The target is a DUF2141 domain-containing protein from Chryseobacterium, possibly just one domain of it: MKQLIFLCILIFNFSHSQQKKHVSISFTTSEAKKGTLYIAVYDNSEKFLQTAVARFKTNYNGSKKRFVIKDLEEGKSISVSAYLDENADGKLDKNFLGIPLEPYGFSQNARGSFGPPKFEEASFTVKANNSLTINLK

The starting design is a 79-residue minibinder: DAQRVPPGQNSPDNAFAGFMFENELEFVRVSIRRTRRGIRQVQRAIRRASPSERRILRIILRLARILLRLLEEYLRENQ

A model of the two together, with the target as the first chain:
């Protein structure tokens, strides 16, 4: 009895060990632009656009940039946000209504009617060979 | 070639603060508040402006007042 219970616990724990995967993202702009591309990864609807699980920045110079997010748990639903900081102040510049003046985008190319999309609209499941495009507008 | 970014003031995870609204009426209420603030800022800028700058600022002020009336009317009709 006890040995079978140990075996079940061991098998259960081993089955829950998810392989880490990479997600490849191509960021695009409609024309050549220069700046710092800021990227955030979210795994939770409640913390979407508040507390990311990973944050990155990289150079952007041209109309396309490939980026790889590493060490993601396979089977997790995640979303990605990005913006292009064109004036090197580290911020997403906005007008007086709070509407962004710099290019931004979300995974699944999701966009909301009155702001960013909801987490669920931008989310995707991490798989072995994820590749997606995010258009920055 | 990417760098990790720590949490903080200029972190990408809260870059969309002020651009997040639960529904249309919240967007309209916030826009009214921001437009009223903008009108006051333009009025102050007109006092310091050159004649050519003042002409442009008065046009902006007129447009802002129209926007405010439309937003206020929309709110009255939809709440």
């Amino acid at each position: 009895m006890k040995q079978l219970i140990f075996l079940c616990i061991l098998i259960f724990n081993f089955s829950h060990s998810q392989q880490k995967k990479h997600v490849s993202i191509s960021f695009t702009t409609s024309e050549a632009k220069k700046g710092t591309l800021y990227i955030a990864v979210y795994d939770n609807s409640e913390k979407f656009l508040q507390t990311a699980v990973a944050r990155f920045k990289t150079n952007y110079n041209g109309s396309k940039k490939r980026f790889v997010i590493k060490d993601l748990e396979e089977g997790k639903s995640i979303s990605v946000s990005a913006y292009l900081d064109e004036n090197a102040d580290g911020k997403l510049d906005k007008n007086f209504l709070g509407i962004p003046l710099e290019p931004y985008g979300f995974s699944q190319n999701a966009r909301g009617s009155f702001g960013p999309p909801k987490f669920e609209e931008a989310s995707f499941t991490v798989k072995a060979n994820n590749s997606l495009t995010i258009n920055l507008k | 070639d990417a760098q990790r970014v720590p949490p903080g003031q200029n972190s990408p995870d809260n870059a969309f603060a002020g651009f997040m609204f639960e529904n249309e009426l919240e967007f309209v209420r916030v826009s009214i508040r921001r437009t009223r603030r903008g009108i006051r800022q333009v009025q102050r800028a007109i006092r310091r402006a050159s004649p050519s700058e003042r002409r442009i600022l008065r046009i902006i002020l007129r447009l802002a007042r129209i926007l405010l009336r439309l937003l206020e009317e929309y709110l009255r009709e939809n709440q």

The site includes target strands carrying Tyr38, Arg55 to Lys57, Tyr83, Tyr104 and Phe106, and largely hydrophobic target loops around Leu49, Phe96 to Pro100 and Phe114 to Pro116. The binder lays a long N-terminal loop across this surface, followed by helices. All structures and binding effects here are computed, not measured, and may be mistaken. Each mutant is built from and compared with the incumbent, the best design so far, and every edited residue is the binder's.

Q: The first mutant has tryptophan in place of Phe19, isoleucine in place of Gly38 and glycine in place of Pro51. Phe19 lies against target Ile99, Pro100, Tyr104, Gly115 and Pro116; the other two, both helical, make no lasting contact. What happens?

A: It is predicted to bind far worse, with no reliable pose. The larger ring may fit poorly, but the three edits cannot be separated.

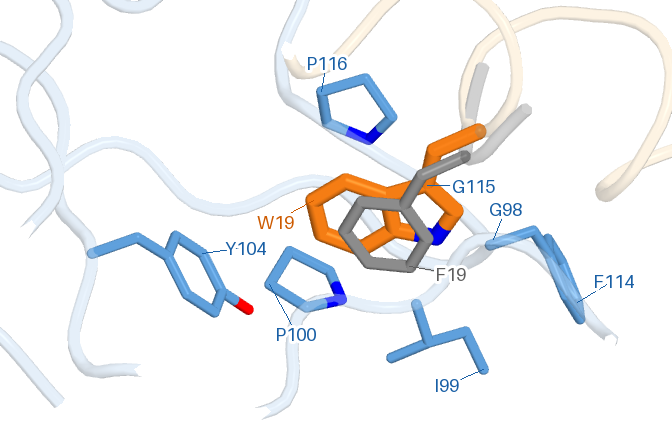
Tryptophan in place of Phe19 near target Ile99, Pro100 and Tyr104, with the old side chain gray, the new one orange and target residues blue. Throughout, dashed lines are the polar contacts of just the one model drawn; a bond that most other predictions lack is treated as absent in the text.

Q: What about tyrosine in place of Arg4, glutamate in place of Asp13 and aspartate in place of Phe16? Arg4 touches target Phe56, Asp13 forms a salt bridge with target Arg55 and several hydrogen bonds, and Phe16 sits among target Leu49, Leu92, Tyr104, Phe106 and Pro116.

A: The mutant ranks far lower, and its placement is uncertain. Burying a charge in the greasy pocket around position 16 is a likely cost.

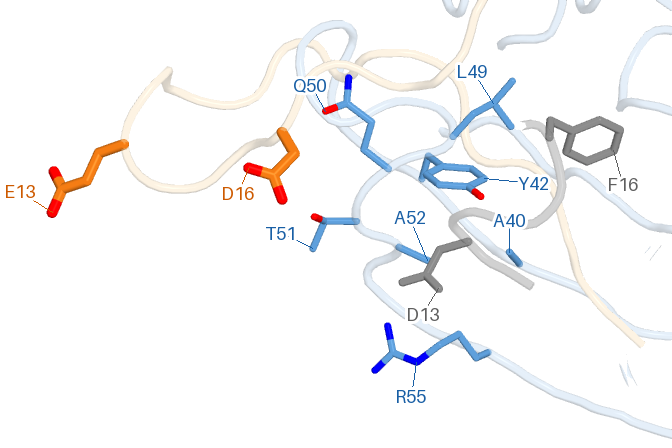
Glutamate in place of Asp13 and aspartate in place of Phe16, overlaid on the earlier pose near target Leu49 and Arg55.

Q: Consider methionine in place of Phe16, with valine in place of Pro7 and serine in place of Thr35. Pro7 rests on target Arg55, and Thr35 grazes target Phe96 and Leu97. How does this fare?

A: The set is predicted to be very harmful, leaving no dependable pose. Methionine is hydrophobic, but the pocket may need a flat ring; losing proline could also loosen the loop.

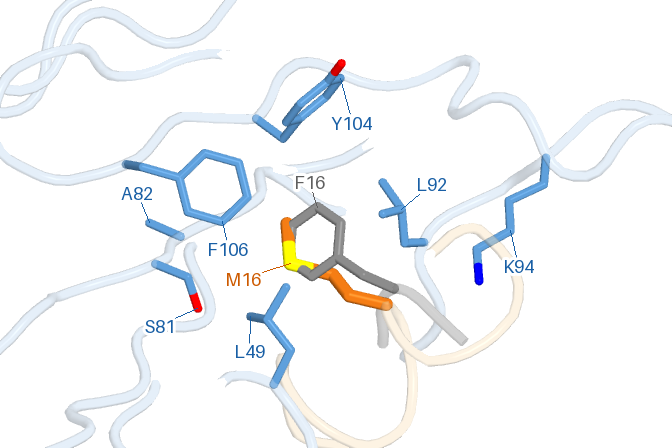
Methionine in place of Phe16 among target Leu49, Leu92, Tyr104 and Phe106.

Q: Next come methionine in place of Gln3, which pairs backbones with target Lys57, and tyrosine in place of Asp13, the salt-bridge partner of target Arg55. What follows?

A: Binding is predicted to be far worse, and the pose is unresolved. Like glutamate, tyrosine may be too long for the close polar contacts of Asp13.

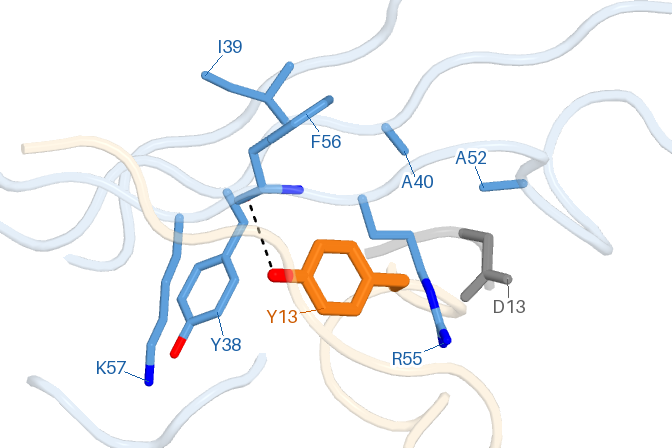
Tyrosine in place of Asp13 near target Tyr38, Ala52 and Arg55.

Q: Take tyrosine in place of Arg4, leucine in place of Pro6 and glutamine in place of Arg34. Arg4 meets target Phe56, Pro6 brushes target Arg55, and Arg34 lies along target Leu97, hydrogen-bonding to its backbone. Where does this rank?

A: It ranks lower, without a trustworthy pose. The shorter glutamine might not reach target Leu97, though any of the edits could be responsible.

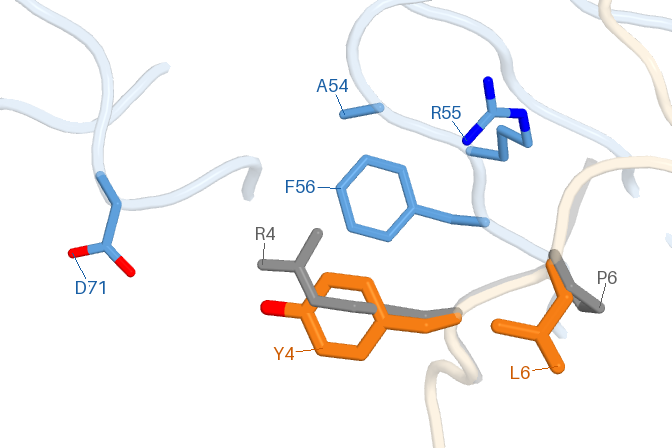
Tyrosine in place of Arg4 and leucine in place of Pro6 beside target Arg55 and Phe56.

Q: How about phenylalanine in place of Arg4, next to target Phe56, and leucine in place of Asn14, which only skims target Leu49 and Gln50?

A: This pair is predicted to bind far worse and finds no settled position. All three mutants with an aromatic residue 4 have lost, though always with other edits, so the cause stays open.

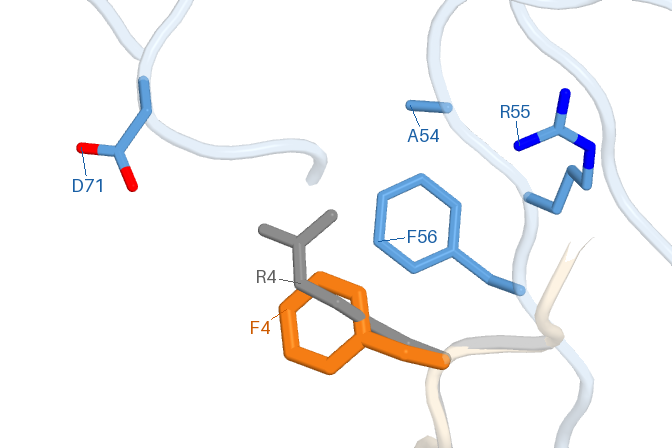
Phenylalanine in place of Arg4 near target Arg55, Phe56 and Asp71.

Q: Now try glycine in place of Asn10, glutamine in place of Met20 and leucine in place of Ala64. Asn10 lightly touches target Tyr38 and Asp89 to Lys91, Met20 contacts target Leu49 and Pro116, and Ala64, in the second helix, has no regular partner. What is the result?

A: The mutant ranks higher and becomes the incumbent. Leu64 reaches target Phe96, while Gln20 keeps only target Pro116 and Gly10 makes little contact. Covering that hydrophobic ring plausibly contributes.

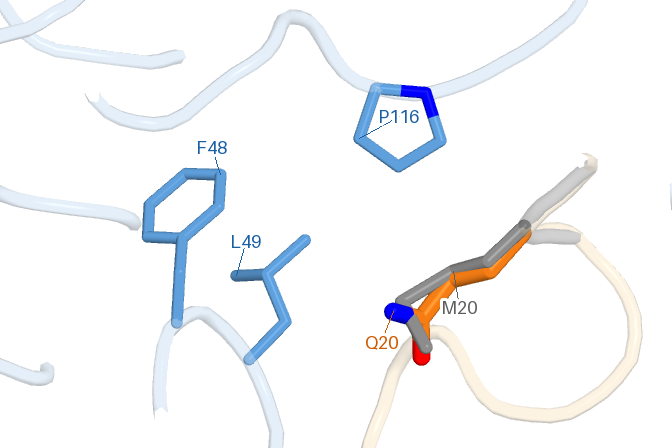
Glutamine in place of Met20 beside target Leu49 and Pro116.

Q: Suppose we put tyrosine in place of Val5, methionine in place of Gln20 and phenylalanine in place of Gly38. Val5 contacts target Tyr38 and Arg55 to Lys57, Gln20 touches target Pro116, and Gly38 has no stable contact. What changes?

A: The edits are predicted to be helpful, and all are carried forward. Phe38 joins Leu64 on target Phe96, and Met20 regains target Leu49. Tyr5 keeps valine's neighbours and the backbone pairing with target Arg55, but drops another hydrogen bond to it. Binder Pro12 loses target Tyr38, and Asp13 its bond to target Tyr42. The added hydrophobic packing may outweigh these losses.

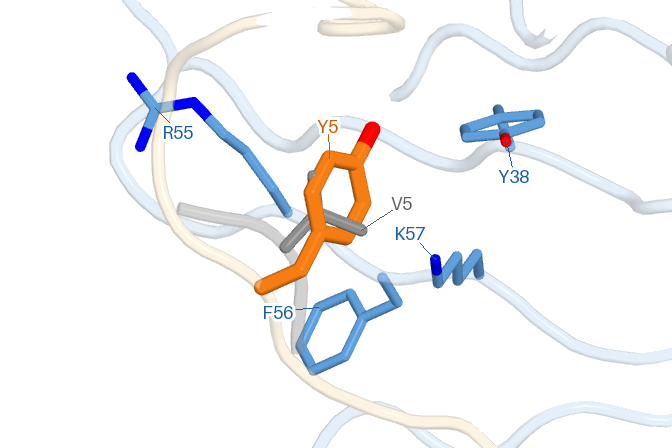
Tyrosine in place of Val5 against target Tyr38 and Arg55 to Lys57.

Q: What of leucine in place of Gln3, leucine in place of Arg4 and valine in place of Tyr5? This stretch runs along target Arg55 to Lys57, with backbone hydrogen bonds from positions 3 and 5.

A: The set is predicted to be harmless, ranking about level, so the incumbent stays. Leu3 leans on target Lys57, Leu4 touches target Phe56, and both backbone pairings persist. Such strand-like pairing probably depends little on these particular side chains.

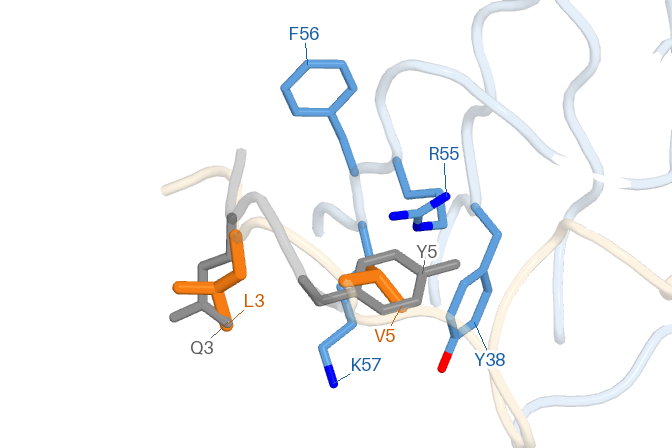
Valine in place of Tyr5 and leucine in place of Gln3 along target Arg55 to Lys57.

Q: Here we have leucine in place of Asp1, glutamine in place of Glu24 and leucine in place of Phe38. Asp1 forms a salt bridge with target Lys65, Glu24 lies against target Phe114, and Phe38 covers target Phe96. How does it compare?

A: It ranks far lower, with no convincing pose. Removing the salt bridge and an aromatic contact could both matter.

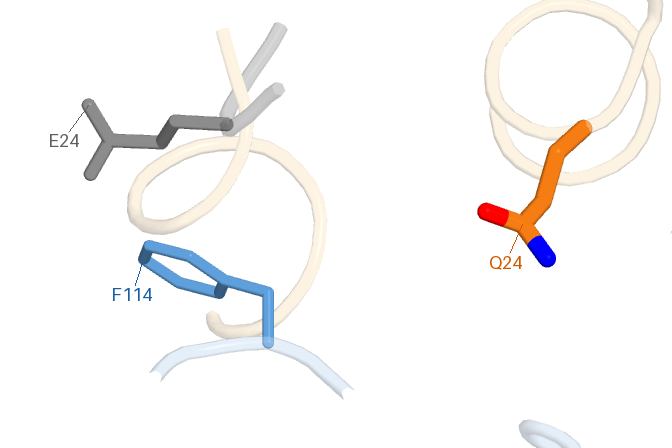
Glutamine in place of Glu24, overlaid on the earlier pose beside target Phe114.

Q: What comes of leucine in place of Phe19 and methionine in place of Phe27? The first ring nestles among target Gly98 to Pro100, Tyr104, Gly115 and Pro116; the second meets target Phe114.

A: Far worse binding is predicted, and no pose is assured. Both replacements are hydrophobic, which suggests that ring shape matters at one or both positions.

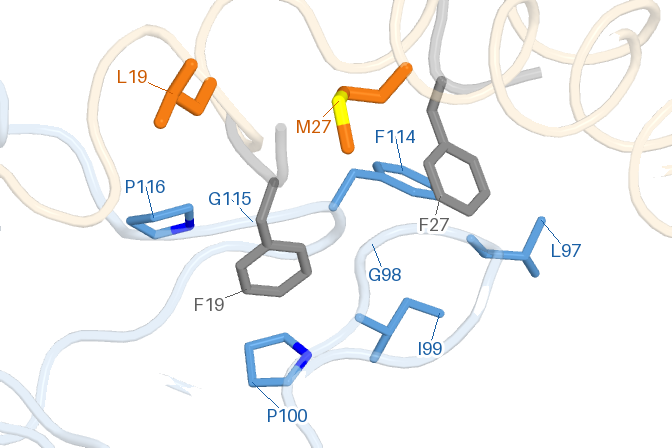
Leucine in place of Phe19 and methionine in place of Phe27, overlaid on the earlier pose near target Ile99, Pro100 and Phe114.

Q: And arginine in place of Ala15, arginine in place of Phe27 and valine in place of Leu67? Ala15 touches target Tyr83 and hydrogen-bonds through its backbone to target Lys94. Phe27 contacts target Phe114, and Leu67 target Phe96.

A: These are predicted to be very harmful, with the placement left in doubt. Arginine may crowd position 15, and the other edits probably weaken hydrophobic packing.

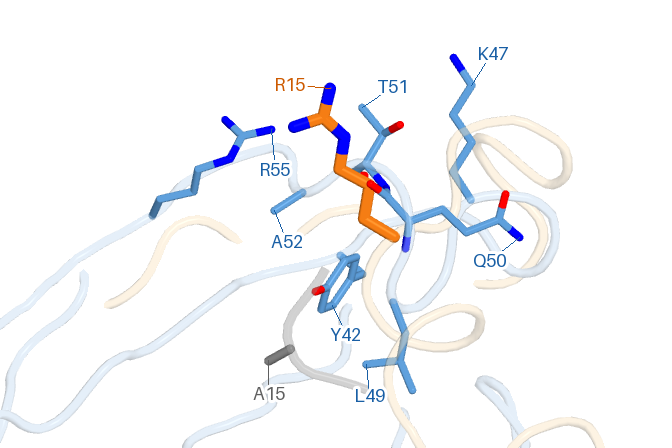
Arginine in place of Ala15, overlaid on the earlier pose near target Leu49, Gln50 and Arg55.

Q: Another mutant has leucine in place of Pro7, serine in place of Gly10 and leucine in place of Phe38. Pro7 rests on target Arg55, Gly10 grazes target Tyr38, Tyr83 and Gly90, and Phe38 meets target Phe96. How does it do?

A: It ranks far lower. Yet both leucines keep the old partners, Ser10 touches target Gly90, and binder Phe21 gains a backbone bond with target Phe114. The contacts do not explain the drop; altered loop geometry or the missing ring might.

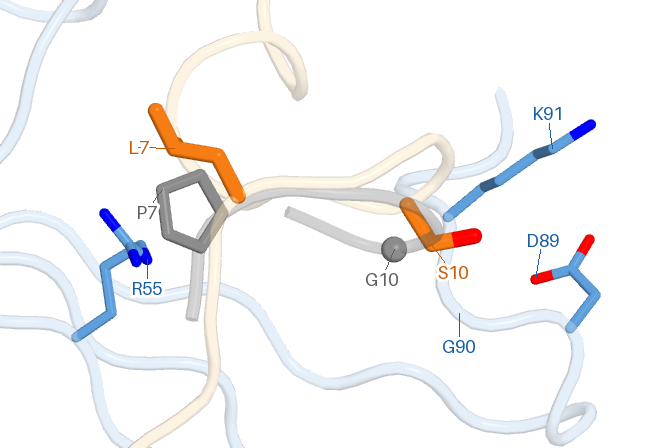
Leucine in place of Pro7 and serine in place of Gly10 near target Arg55 and Gly90.

Q: What happens with asparagine in place of Pro6 and isoleucine in place of Ser11? Both old residues brush target Arg55, and Ser11 also skims target Tyr83.

A: This mutant is predicted to bind better and takes over as incumbent. Ile11 settles against target Tyr38, while Asn6 makes no lasting contact. Binder Asn14 now touches target Leu49 and bonds to its backbone, Met20 loses that leucine, and Asp13 trades its salt bridge with target Arg55 for a backbone hydrogen bond. The new packing and a shifted loop may share the credit.

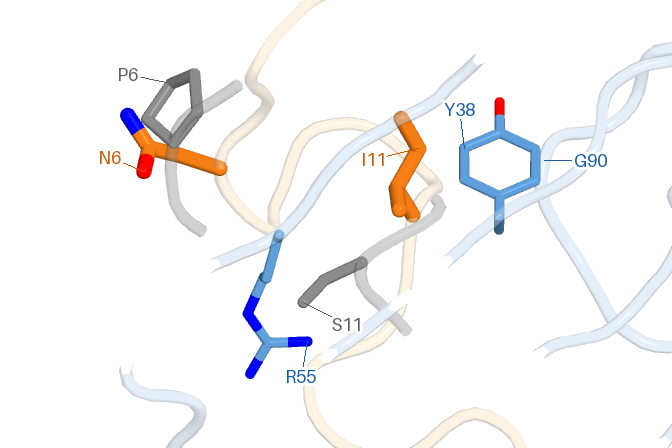
Isoleucine in place of Ser11 and asparagine in place of Pro6 near target Tyr38 and Arg55.

Q: Consider tyrosine in place of Asn14, arginine in place of Ala15 and valine in place of Glu24. The old residues contact target Leu49, Tyr83 and Phe114, respectively. What is the effect?

A: The mutant ranks far lower and cannot be placed reliably. Two bulky side chains may overcrowd the loop, and tyrosine is unlikely to reproduce the hydrogen bond of Asn14.

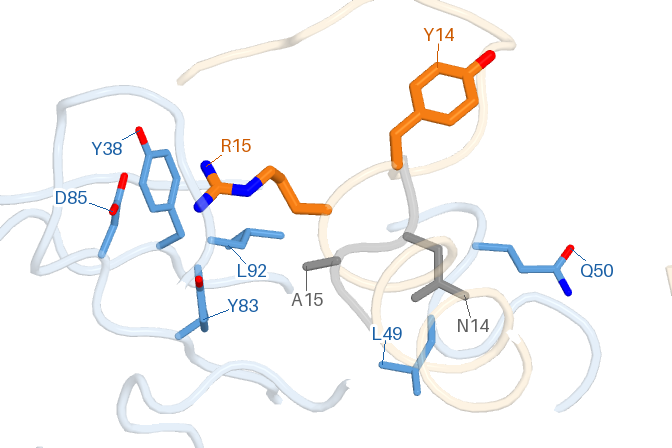
Arginine in place of Ala15 and tyrosine in place of Asn14 near target Leu49 and Tyr83.

Q: How do the helices respond to arginine in place of Glu24, methionine in place of Arg34 and isoleucine in place of Leu64? These positions touch target Phe114, Leu97 and Phe96, respectively.

A: Binding is predicted to be far worse, with no firm pose. Methionine cannot make arginine's hydrogen bond to target Leu97, though charge reversal at 24 or different branching at 64 could also hurt.

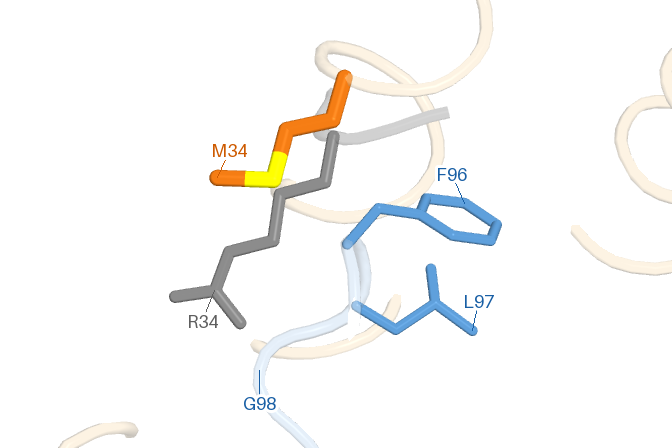
Methionine in place of Arg34, overlaid on the earlier pose beside target Phe96 to Gly98.

Q: What about valine in place of Tyr5, glutamate in place of Ala17 and tryptophan in place of Phe19? Tyr5 contacts target Tyr38 and Arg55 to Lys57, Ala17 grazes target Lys94, and Phe19 occupies the patch around target Pro100 and Pro116.

A: The mutant ranks far lower. Trp19 keeps phenylalanine's neighbours, Glu17 scarcely meets target Lys94, and Val5 misses target Tyr38. Binder Phe16 and Met20 gain packing, but Asp13 and Asn14 lose their hydrogen bonds. Since valine was tolerated earlier, tryptophan displacing the loop is a plausible, unproven cause.

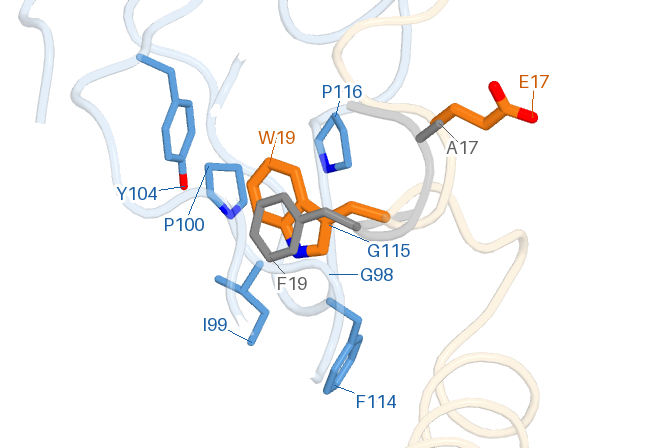
Tryptophan in place of Phe19 and glutamate in place of Ala17 near target Ile99, Pro100, Tyr104 and Pro116.

The best design differs from the start by Tyr5, Asn6, Gly10, Ile11, Phe38 and Leu64. It is predicted to bind far better than the start, with a confidently modelled interface: DAQRYNPGQGIPDNAFAGFMFENELEFVRVSIRRTRRFIRQVQRAIRRASPSERRILRIILRLLRILLRLLEEYLRENQ

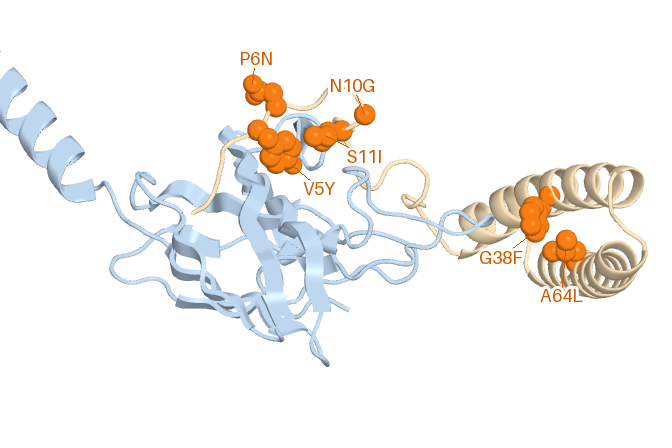
The whole final complex, with the target pale blue, the binder pale orange and side chains that differ from the start as orange spheres.

No edit was tested alone, so the lessons are inferences. The predictions favor phenylalanine at binder positions 16 and 19, filling the hydrophobic surface around target Tyr104 and Pro116, and at 27, against target Phe114. Each gain came with new hydrophobic packing on a target ring: Leu64 and Phe38 on target Phe96, and Ile11 on target Tyr38. Binder positions 3 to 5 appear to need backbone pairing with target Arg55 and Lys57 more than specific side chains.

The predictions also favor keeping proline at binder position 7, a small residue at 15, short polar residues at 13 and 14, aspartate at 1 for target Lys65, glutamate at 24, and arginine at 34 for the backbone of target Leu97. They argue against an aromatic residue at 4, a charge at 16, tryptophan at 19, and exchanging interface phenylalanines for leucine or methionine.